# A minibinder against a CREG-like beta-barrel protein

The target is a CREG-like beta-barrel domain-containing protein from Bdellovibrionota, and the sequence may cover just one domain of it.

Target sequence: MTTNEQWNTALELLENCREGILSTHSLDVPGYPFGSLTPYALDQNNRPVILISAIAQHTKNLITNPKVCLTVAETADTQNKQALARLSFMADAELVSKDQDTFDRYFARFPESRAYFGTHDFAFYRLNPVRLRFIGGFGKIFWIEKEALK

Starting minibinder, 67 residues: SLSERAAELAELVKKGGYLEALDIVADASGKKGELDEEAFEKVRKEYGLSEETINTLRELVSFILQV

Predicted complex (target, then binder):
């Protein structure tokens, strides 16, 4: 597979999923990862964007150490879950400010989030890619370098 | 869905003028890492809130803390 075909395969999974497991560096249990279920949307450059509260554990973790991994996976009712495609999106988290296009994309995907966004200290974070790991069926196993994301 | 329920609760809190009470119990619960029932009781008494309103606040804080 070419670099473009590899990225397009991973992007299709990112577009078809609506949430993943966000891995962050635990403040409460130092040296251990913390996993949290996290809805996301894609910005105009196909970077994941999440809406999270300042009091949530994963938010406290990623403010202190912005190195994260978003893991997304196909869901199906199967006895062989290891055949399902999955992507590890290793990234640096960045606070998003003054980016109305990104906010509009998130709210188009999660319109109900407008209501609770205004109730407490929620903020948007972008996941800037470092390196991606795709694992799928039929021997589709590859790394995607950040330069391939377009 | 949980997100849709949270949106309904947020609208009730906004319409009732309870955003200050929400902030107090959410901040206390965030520091504790779980629902701070002492904070909820203090807010209930101080603001004269019904049990239904306290439960609305409790559910919304639970949504905020789920991660």
């Amino acid at each position: 597979m070419t670099t473009n075909e590899q990225w397009n395969t991973a992007l299709e999974l990112l577009e078809n999923c609506r949430e993943g497991i966000l891995s962050t560096h635990s403040l409460d249990v130092p040296g251990y990862p913390f996993g949290s279920l996290t809805p996301y949307a894609l910005d105009q450059n196909n970077r994941p964007v999440i809406l999270i509260s300042a009091i949530a554990q994963h938010t406290k973790n990623l403010i202190t150490n912005p190195k994260v991994c978003l893991t997304v996976a196909e869901t199906a009712d199967t006895q062989n879950k290891q055949a399902l495609a999955r992507l590890s999106f290793m990234a640096d988290a960045e606070l998003v400010s003054k980016d109305q296009d990104t906010f509009d994309r998130y709210f188009a995907r999660f319109p109900e989030s407008r209501a609770y966004f205004g109730t407490h200290d929620f903020a948007f974070y972008r996941l800037n890619p470092v390196r991606l790991r795709f694992i799928g069926g039929f021997g589709k196993i590859f790394w995607i370098e950040k330069e391939a994301l377009k | 869905s949980l997100s849709e329920r949270a949106a309904e609760l947020a609208e009730l809190v906004k319409k009732g003028g309870y955003l200050e009470a929400l902030d107090i119990v959410a901040d206390a619960s965030g520091k504790k890492g779980e629902l701070d029932e002492e904070a909820f009781e203090k807010v209930r008494k101080e603001y004269g809130l019904s049990e239904e309103t306290i439960n609305t606040l409790r559910e919304l804080v639970s949504f905020i803390l789920q991660v």

The site draws mainly on two stretches of the target. One runs from a strand carrying Ser53, through a loop with Ile55, into a helix spanning Gln57 to Lys60. The other presents Glu112, Ala115 and Tyr116 on a helix, Thr119 and His120 on a loop, and Phe122 on a strand. The binder meets them with helices 1, 2 and 4 and its C-terminal residue.

All structures and binding changes described here are computational predictions rather than experimental observations. Each candidate is built from the best design so far, called the reference, and compared with it.

## Helices 1 and 2, facing target Glu112 and His120

According to the structural model, A6Y with A7E decreases binding to the target. Both swaps lie in binder helix 1, where Ala6 only grazes target Tyr116 and Ala7 rests against target Glu112. A glutamate beside that carboxylate could be repelled, and a tyrosine may need more room than is available. The candidate has no reliable modelled placement to confirm either idea, and the starting design remains the reference.

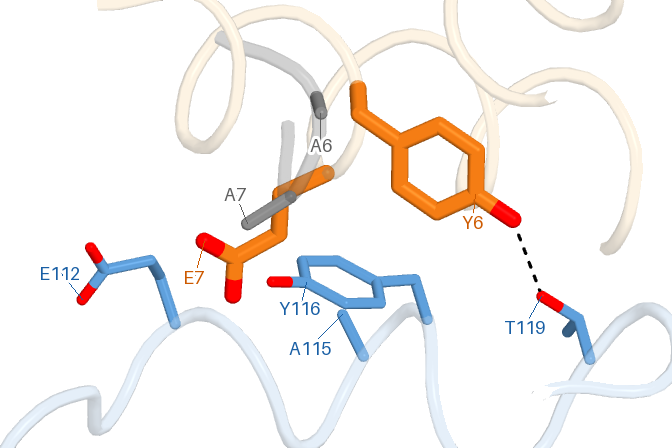
A6Y and A7E near target Glu112, Ala115, Tyr116 and Thr119, with old side chains in gray, new ones in orange and target residues in blue. In every panel, a dashed line is a polar contact in that particular model; the text goes by what most predictions agree on, which may be fewer bonds.

Combining S3Y and A26N likely makes a far looser binder than the reference. Binder Ser3 hydrogen-bonds to target Glu112, while Ala26, on binder helix 2, lies against target His120. Tyrosine keeps a hydroxyl but carries it much farther out, and asparagine puts a polar amide where a methyl meets the ring. Either could disturb the fit, though the new contacts are uncertain.

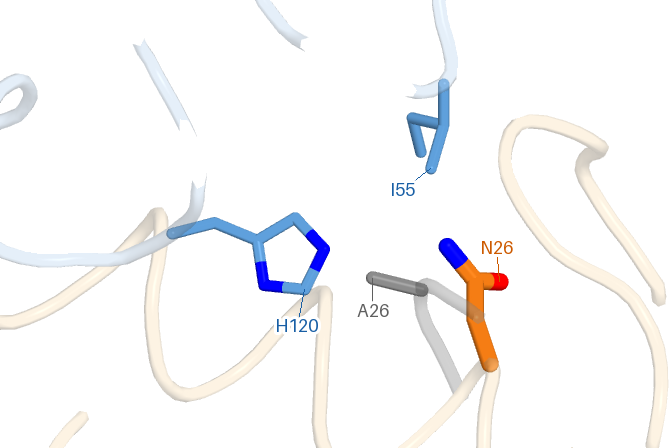
A26N laid onto the reference pose, beside target Ile55 and His120.

Predicted binding, given A7G and A26Q, drops sharply. Glycine removes the methyl that touches target Glu112 and tends to loosen a helix, while glutamine adds a long polar side chain beside target His120. No convincing bound arrangement emerges, and the two effects cannot be separated.

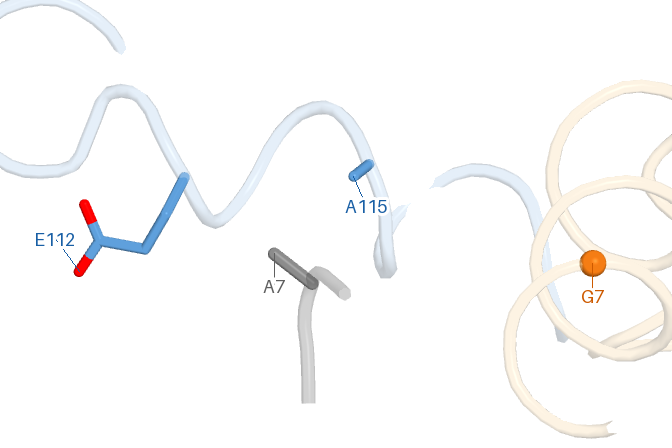
A7G superimposed on the reference pose, with target Glu112 and Ala115.

## Around target Ala115, Tyr116 and Thr119

For the candidate carrying K14T and F63M, binding probably deteriorates a great deal. Lys14 reaches from binder helix 1 to hydrogen-bond with the backbone of target Ala115 and touch target Gly118. Phe63, on binder helix 4, leans on target Tyr116. Threonine may be too short for the first job, and methionine gives up the ring-to-ring contact of the second, but the model cannot place this candidate securely.

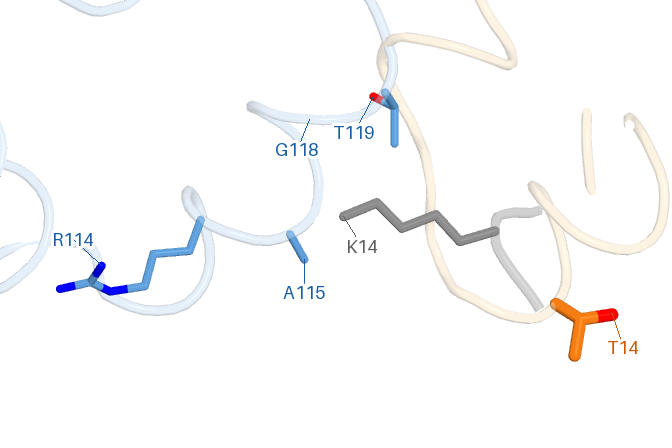
K14T laid onto the reference pose, near target Arg114, Ala115, Gly118 and Thr119.

Applied to the reference, L22R with F63M is predicted to be highly detrimental to binding. Leu22 on binder helix 2 sits against target Thr119, and arginine would bring a charge into that packing contact. The bound geometry is again unresolved. Two losses now share F63M, which casts suspicion on it without isolating it.

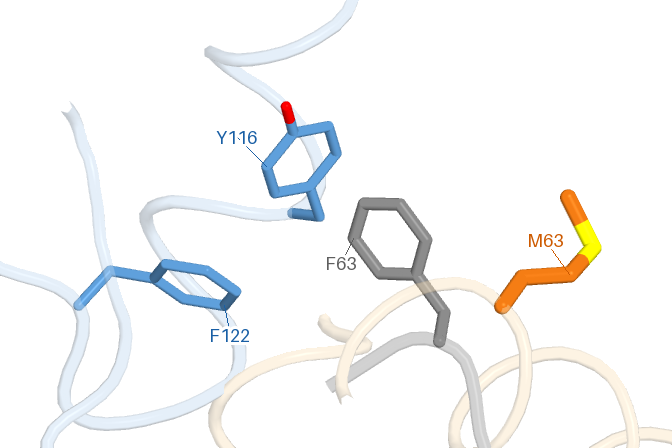
F63M overlaid on the reference pose, with target Tyr116 and Phe122.

## The binder's C-terminus and helix 1

With L65Y and V67T in place, the binder is expected to underperform the reference by a wide margin. Leu65 on binder helix 4 makes an aliphatic contact with target Ile55. The binder's terminal Val67 nestles against target Ser36 and His58, and its backbone hydrogen-bonds to that of target Gln57. Both swaps add hydroxyls to nonpolar contacts, which may cost desolvation, though there is no trustworthy new complex to inspect.

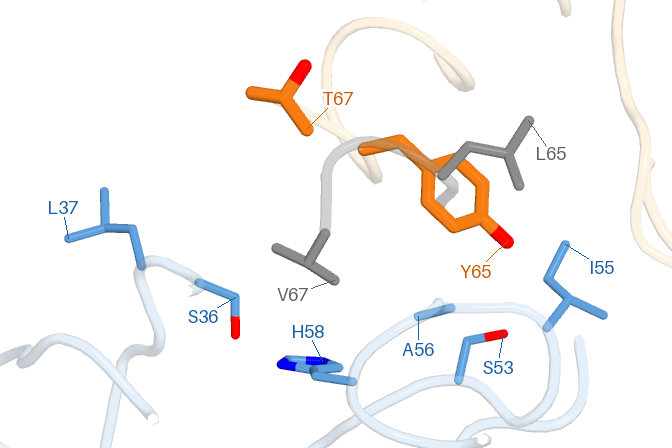
L65Y and V67T laid onto the reference pose, among target Ser36, Ser53, Ile55 and His58.

In the structural model, A7N with V67S greatly decreases binding. Asparagine puts a larger, polar group against target Glu112, and serine strips away the branched carbon surface that meets target Ser36 and His58. Disturbing both ends of the binder at once may be why it finds no well-defined position.

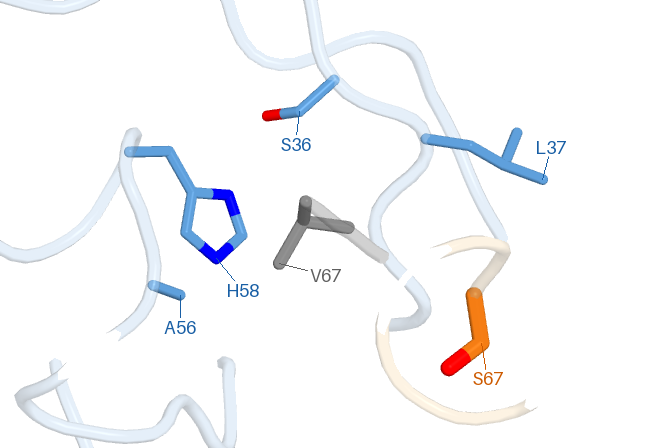
V67S superimposed on the reference pose, with target Ser36, Leu37, Ala56 and His58.

E11D together with L65Y likely makes the binder much looser. Glu11 on binder helix 1 lies across target Ala115; aspartate keeps the charge but has less reach and suits a helix less well. Tyrosine again replaces the leucine beside target Ile55. Either could be responsible, and the candidate's placement is too doubtful to say more.

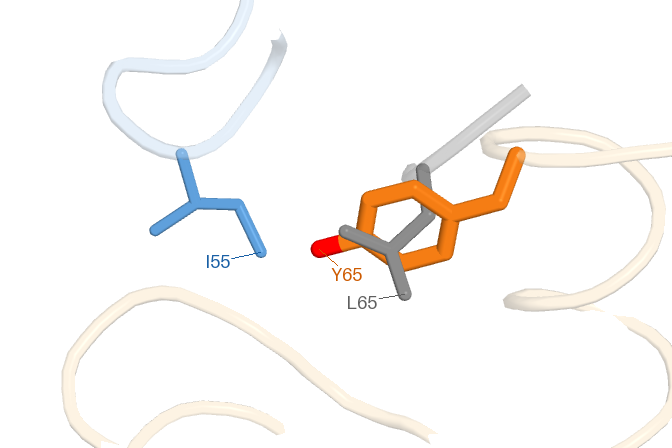
L65Y overlaid on the reference pose, next to target Ile55.

## Along helices 1 and 2

Given A10G and G30K, computed binding drops steeply. Binder Ala10 tucks its methyl against target Ala115 and Tyr116, and glycine has nothing to fill that space. Gly30 on binder helix 2 makes a backbone hydrogen bond to target Lys60, so a lysine here could bring like charges together. Both explanations rest on the old contacts, since the new ones are unreliable.

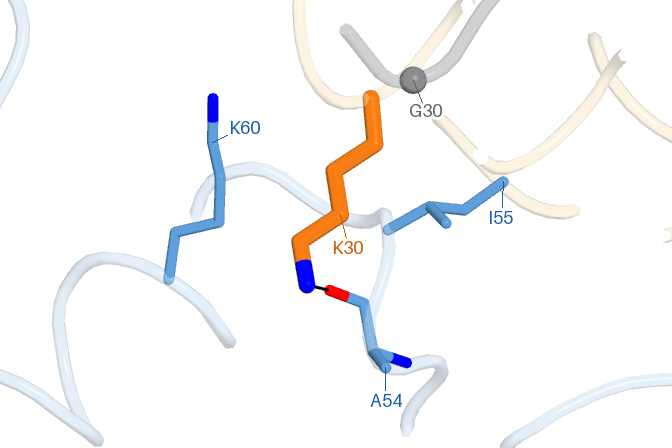
G30K with target Ala54, Ile55 and Lys60.

For the D23E and A26G candidate, binding probably deteriorates severely. Both binder positions face target His120: Asp23 hydrogen-bonds to it and lies against it, and Ala26 contributes its methyl. Lengthening one side chain and deleting the other may spoil the fit around the ring, and the model settles on no clear complex. The reference is still the starting design.

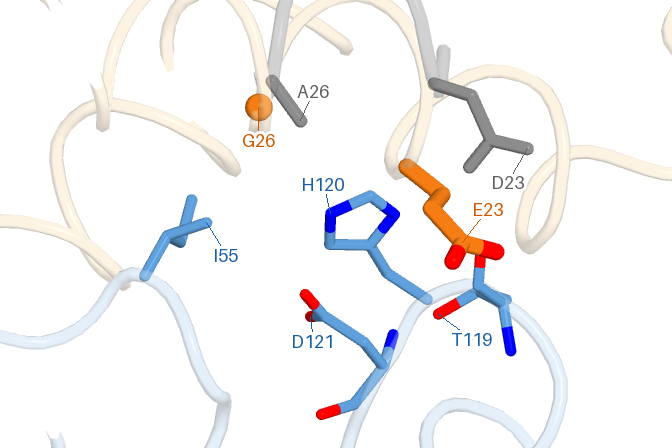
D23E and A26G laid onto the reference pose, near target Ile55, Thr119, His120 and Asp121.

The pair S3K and T56A is predicted to be strongly beneficial for binding. Binder position 3 loses its hydrogen bond to target Glu112, but the lysine stretches along target Phe110, Glu112 and Tyr116. Its methylenes plausibly suit the rings, and its charge the glutamate. Position 56, on binder helix 4, makes no lasting target contact as either residue, so any contribution is presumably indirect, perhaps through alanine's preference for helices.

Elsewhere, binder Val67 gains a backbone-to-backbone hydrogen bond with target Ser53, and binder Lys14 leaves target Gly118. Neither swap can take the credit alone, and both pass into the new reference.

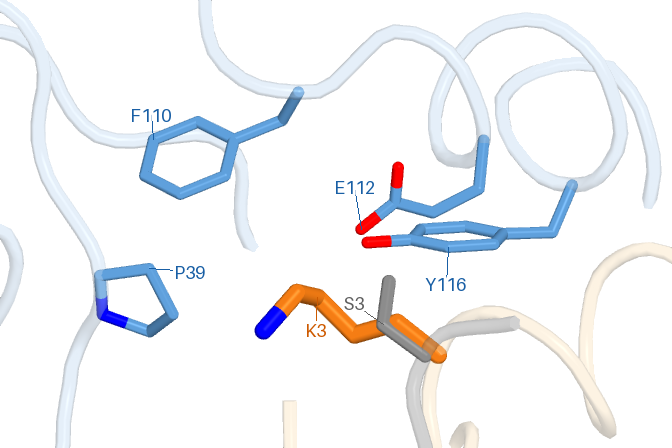
S3K with target Pro39, Phe110, Glu112 and Tyr116.

With A7I and D23L in place, the binder is predicted to fall far short of this reference. Isoleucine may crowd target Glu112, and leucine cannot make the aspartate's hydrogen bond to target His120. The model offers no dependable arrangement to check. Glutamate, glycine, asparagine and isoleucine have now all fared poorly at binder position 7, though always alongside another swap.

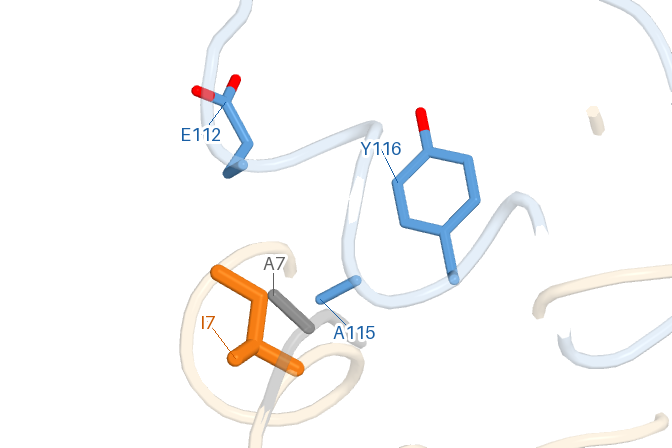
A7I beside target Glu112, Ala115 and Tyr116.

## Around target Ser53, Ile55 and Phe122

According to the model, A26L with I64V decreases binding substantially. Ile64 on binder helix 4 contacts target Ile55 and Phe122, while its backbone hydrogen-bonds to target Ser53. Valine would offer that hydrophobic patch one carbon fewer, and leucine may be too large for the alanine's place against target His120. With the candidate's position undetermined, both remain inferences.

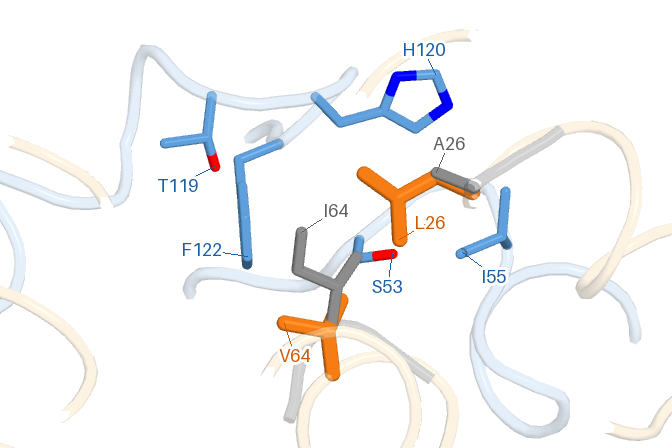
A26L and I64V laid onto the reference pose, with target Ser53, Ile55, Thr119, His120 and Phe122.

D23S with I64M likely makes a tighter binder than the reference. Binder Ser23 gives up the aspartate's hydrogen bond and packing with target His120 and makes no steady contact, so that bond appears dispensable. Binder Met64 keeps the backbone bond to target Ser53 and the contacts with target Ile55 and Phe122, where its flexible chain may fit more easily than a beta-branched one.

The surroundings shift too. Binder Phe63 picks up target Phe122, binder Ala10 and Leu19 settle against target Ala115 and Thr119 respectively, and binder Lys3 loses target Phe110. This candidate becomes the reference.

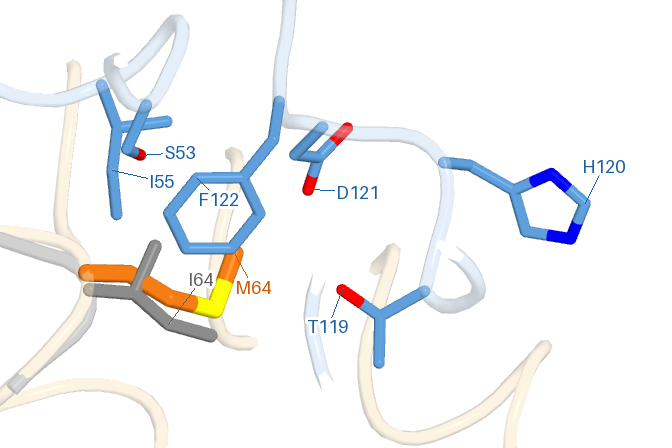
I64M among target Ser53, Ile55, His120 and Phe122.

Given K3S and M64L, predicted binding rises. Binder Lys3, by now touching only target Glu112, reverts to serine and recovers the hydrogen bond to it. Binder Leu64 retains the backbone bond to target Ser53 and the packing with target Ile55 and Phe122, and also reaches target His120. These additions may outweigh the loss of two contacts, binder Ala10 with target Ala115 and binder Phe63 with target Phe122. Both swaps are carried forward, so lysine is not required at position 3.

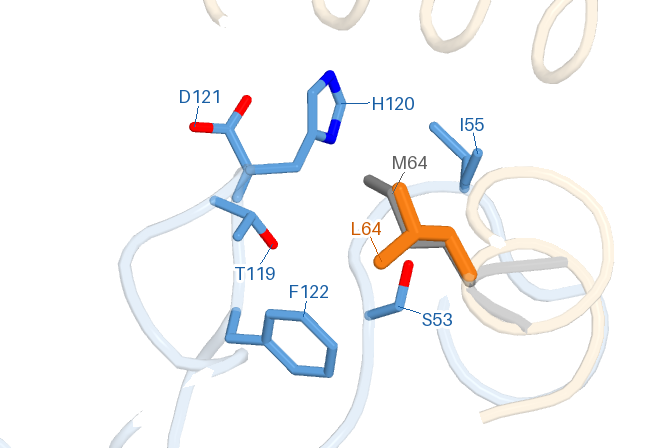
M64L among target Ser53, Ile55, His120 and Phe122.

For the candidate with E4Y and V67S, binding probably deteriorates. On binder helix 1, Tyr4 rests on target Glu112, which the glutamate only brushes. In the reference, binder Val67 touches target Phe122 and uses its backbone to hydrogen-bond with target His58 and the backbone of target Ser53. Serine instead pairs its backbone with those of target Gln57 and His58 and lies against that histidine. The terminus thus lets go of Ser53 and Phe122, which may cost more than the new contacts return. Neither swap is kept.

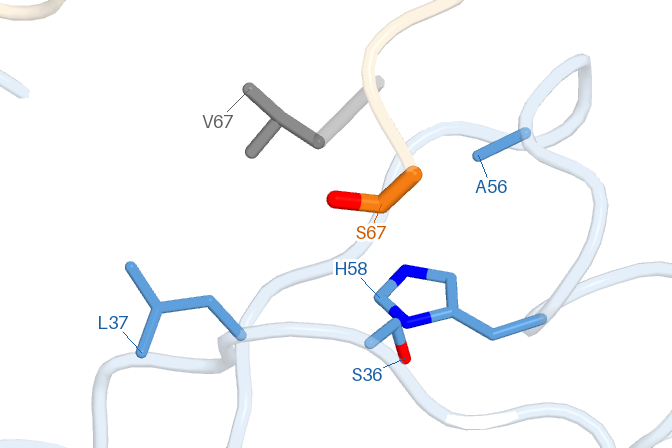
V67S with the reference laid onto the candidate's pose, near target Ser36, Leu37, Ala56 and His58.

## The whole interface

The best design is the candidate produced by K3S and M64L. It differs from the start by D23S, T56A and I64L, is predicted to bind far better, and has a confidently modelled interface.

Final sequence: SLSERAAELAELVKKGGYLEALSIVADASGKKGELDEEAFEKVRKEYGLSEETINALRELVSFLLQV

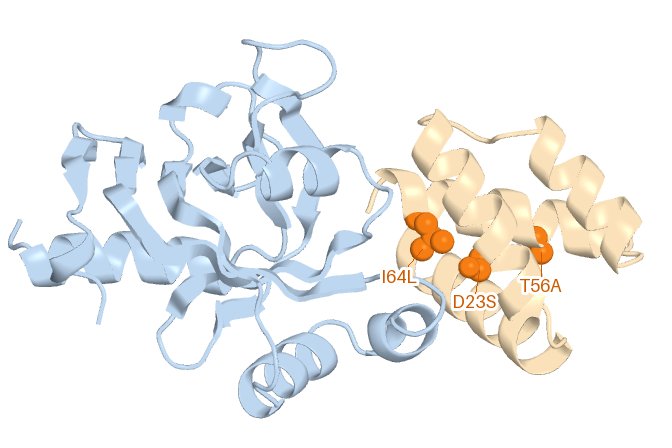
The whole final complex, with the target in pale blue, the binder in pale orange and the side chains that differ from the start as orange spheres.

The predictions favor a hydrophobic C-terminal segment on the binder: aromatic Phe63 against target Tyr116, leucine at 64 against target Ile55, His120 and Phe122, Leu65 on target Ile55, and Val67 on target Phe122. Backbone hydrogen bonds to target Ser53 and His58 pin this segment in place.

On binder helix 1, they favor Ser3 bonding to target Glu112, small alanines at 7 and 10, and the long side chains of Glu11 and Lys14 reaching target Ala115. On helix 2, Leu19 and Leu22 cover target Thr119, Ala26 and the hydrogen-bonding Asp27 hold target His120, and the backbone of Gly30 meets target Lys60. Binder positions 23 and 56 do well as serine and alanine without steady target contact.

Because every swap comes in a pair, the warnings are patterns rather than isolated effects. The predictions argue most consistently against enlarging or removing the methyls of binder Ala7 and Ala26, and also against methionine at 63, tyrosine at 65 and a polar side chain at 67.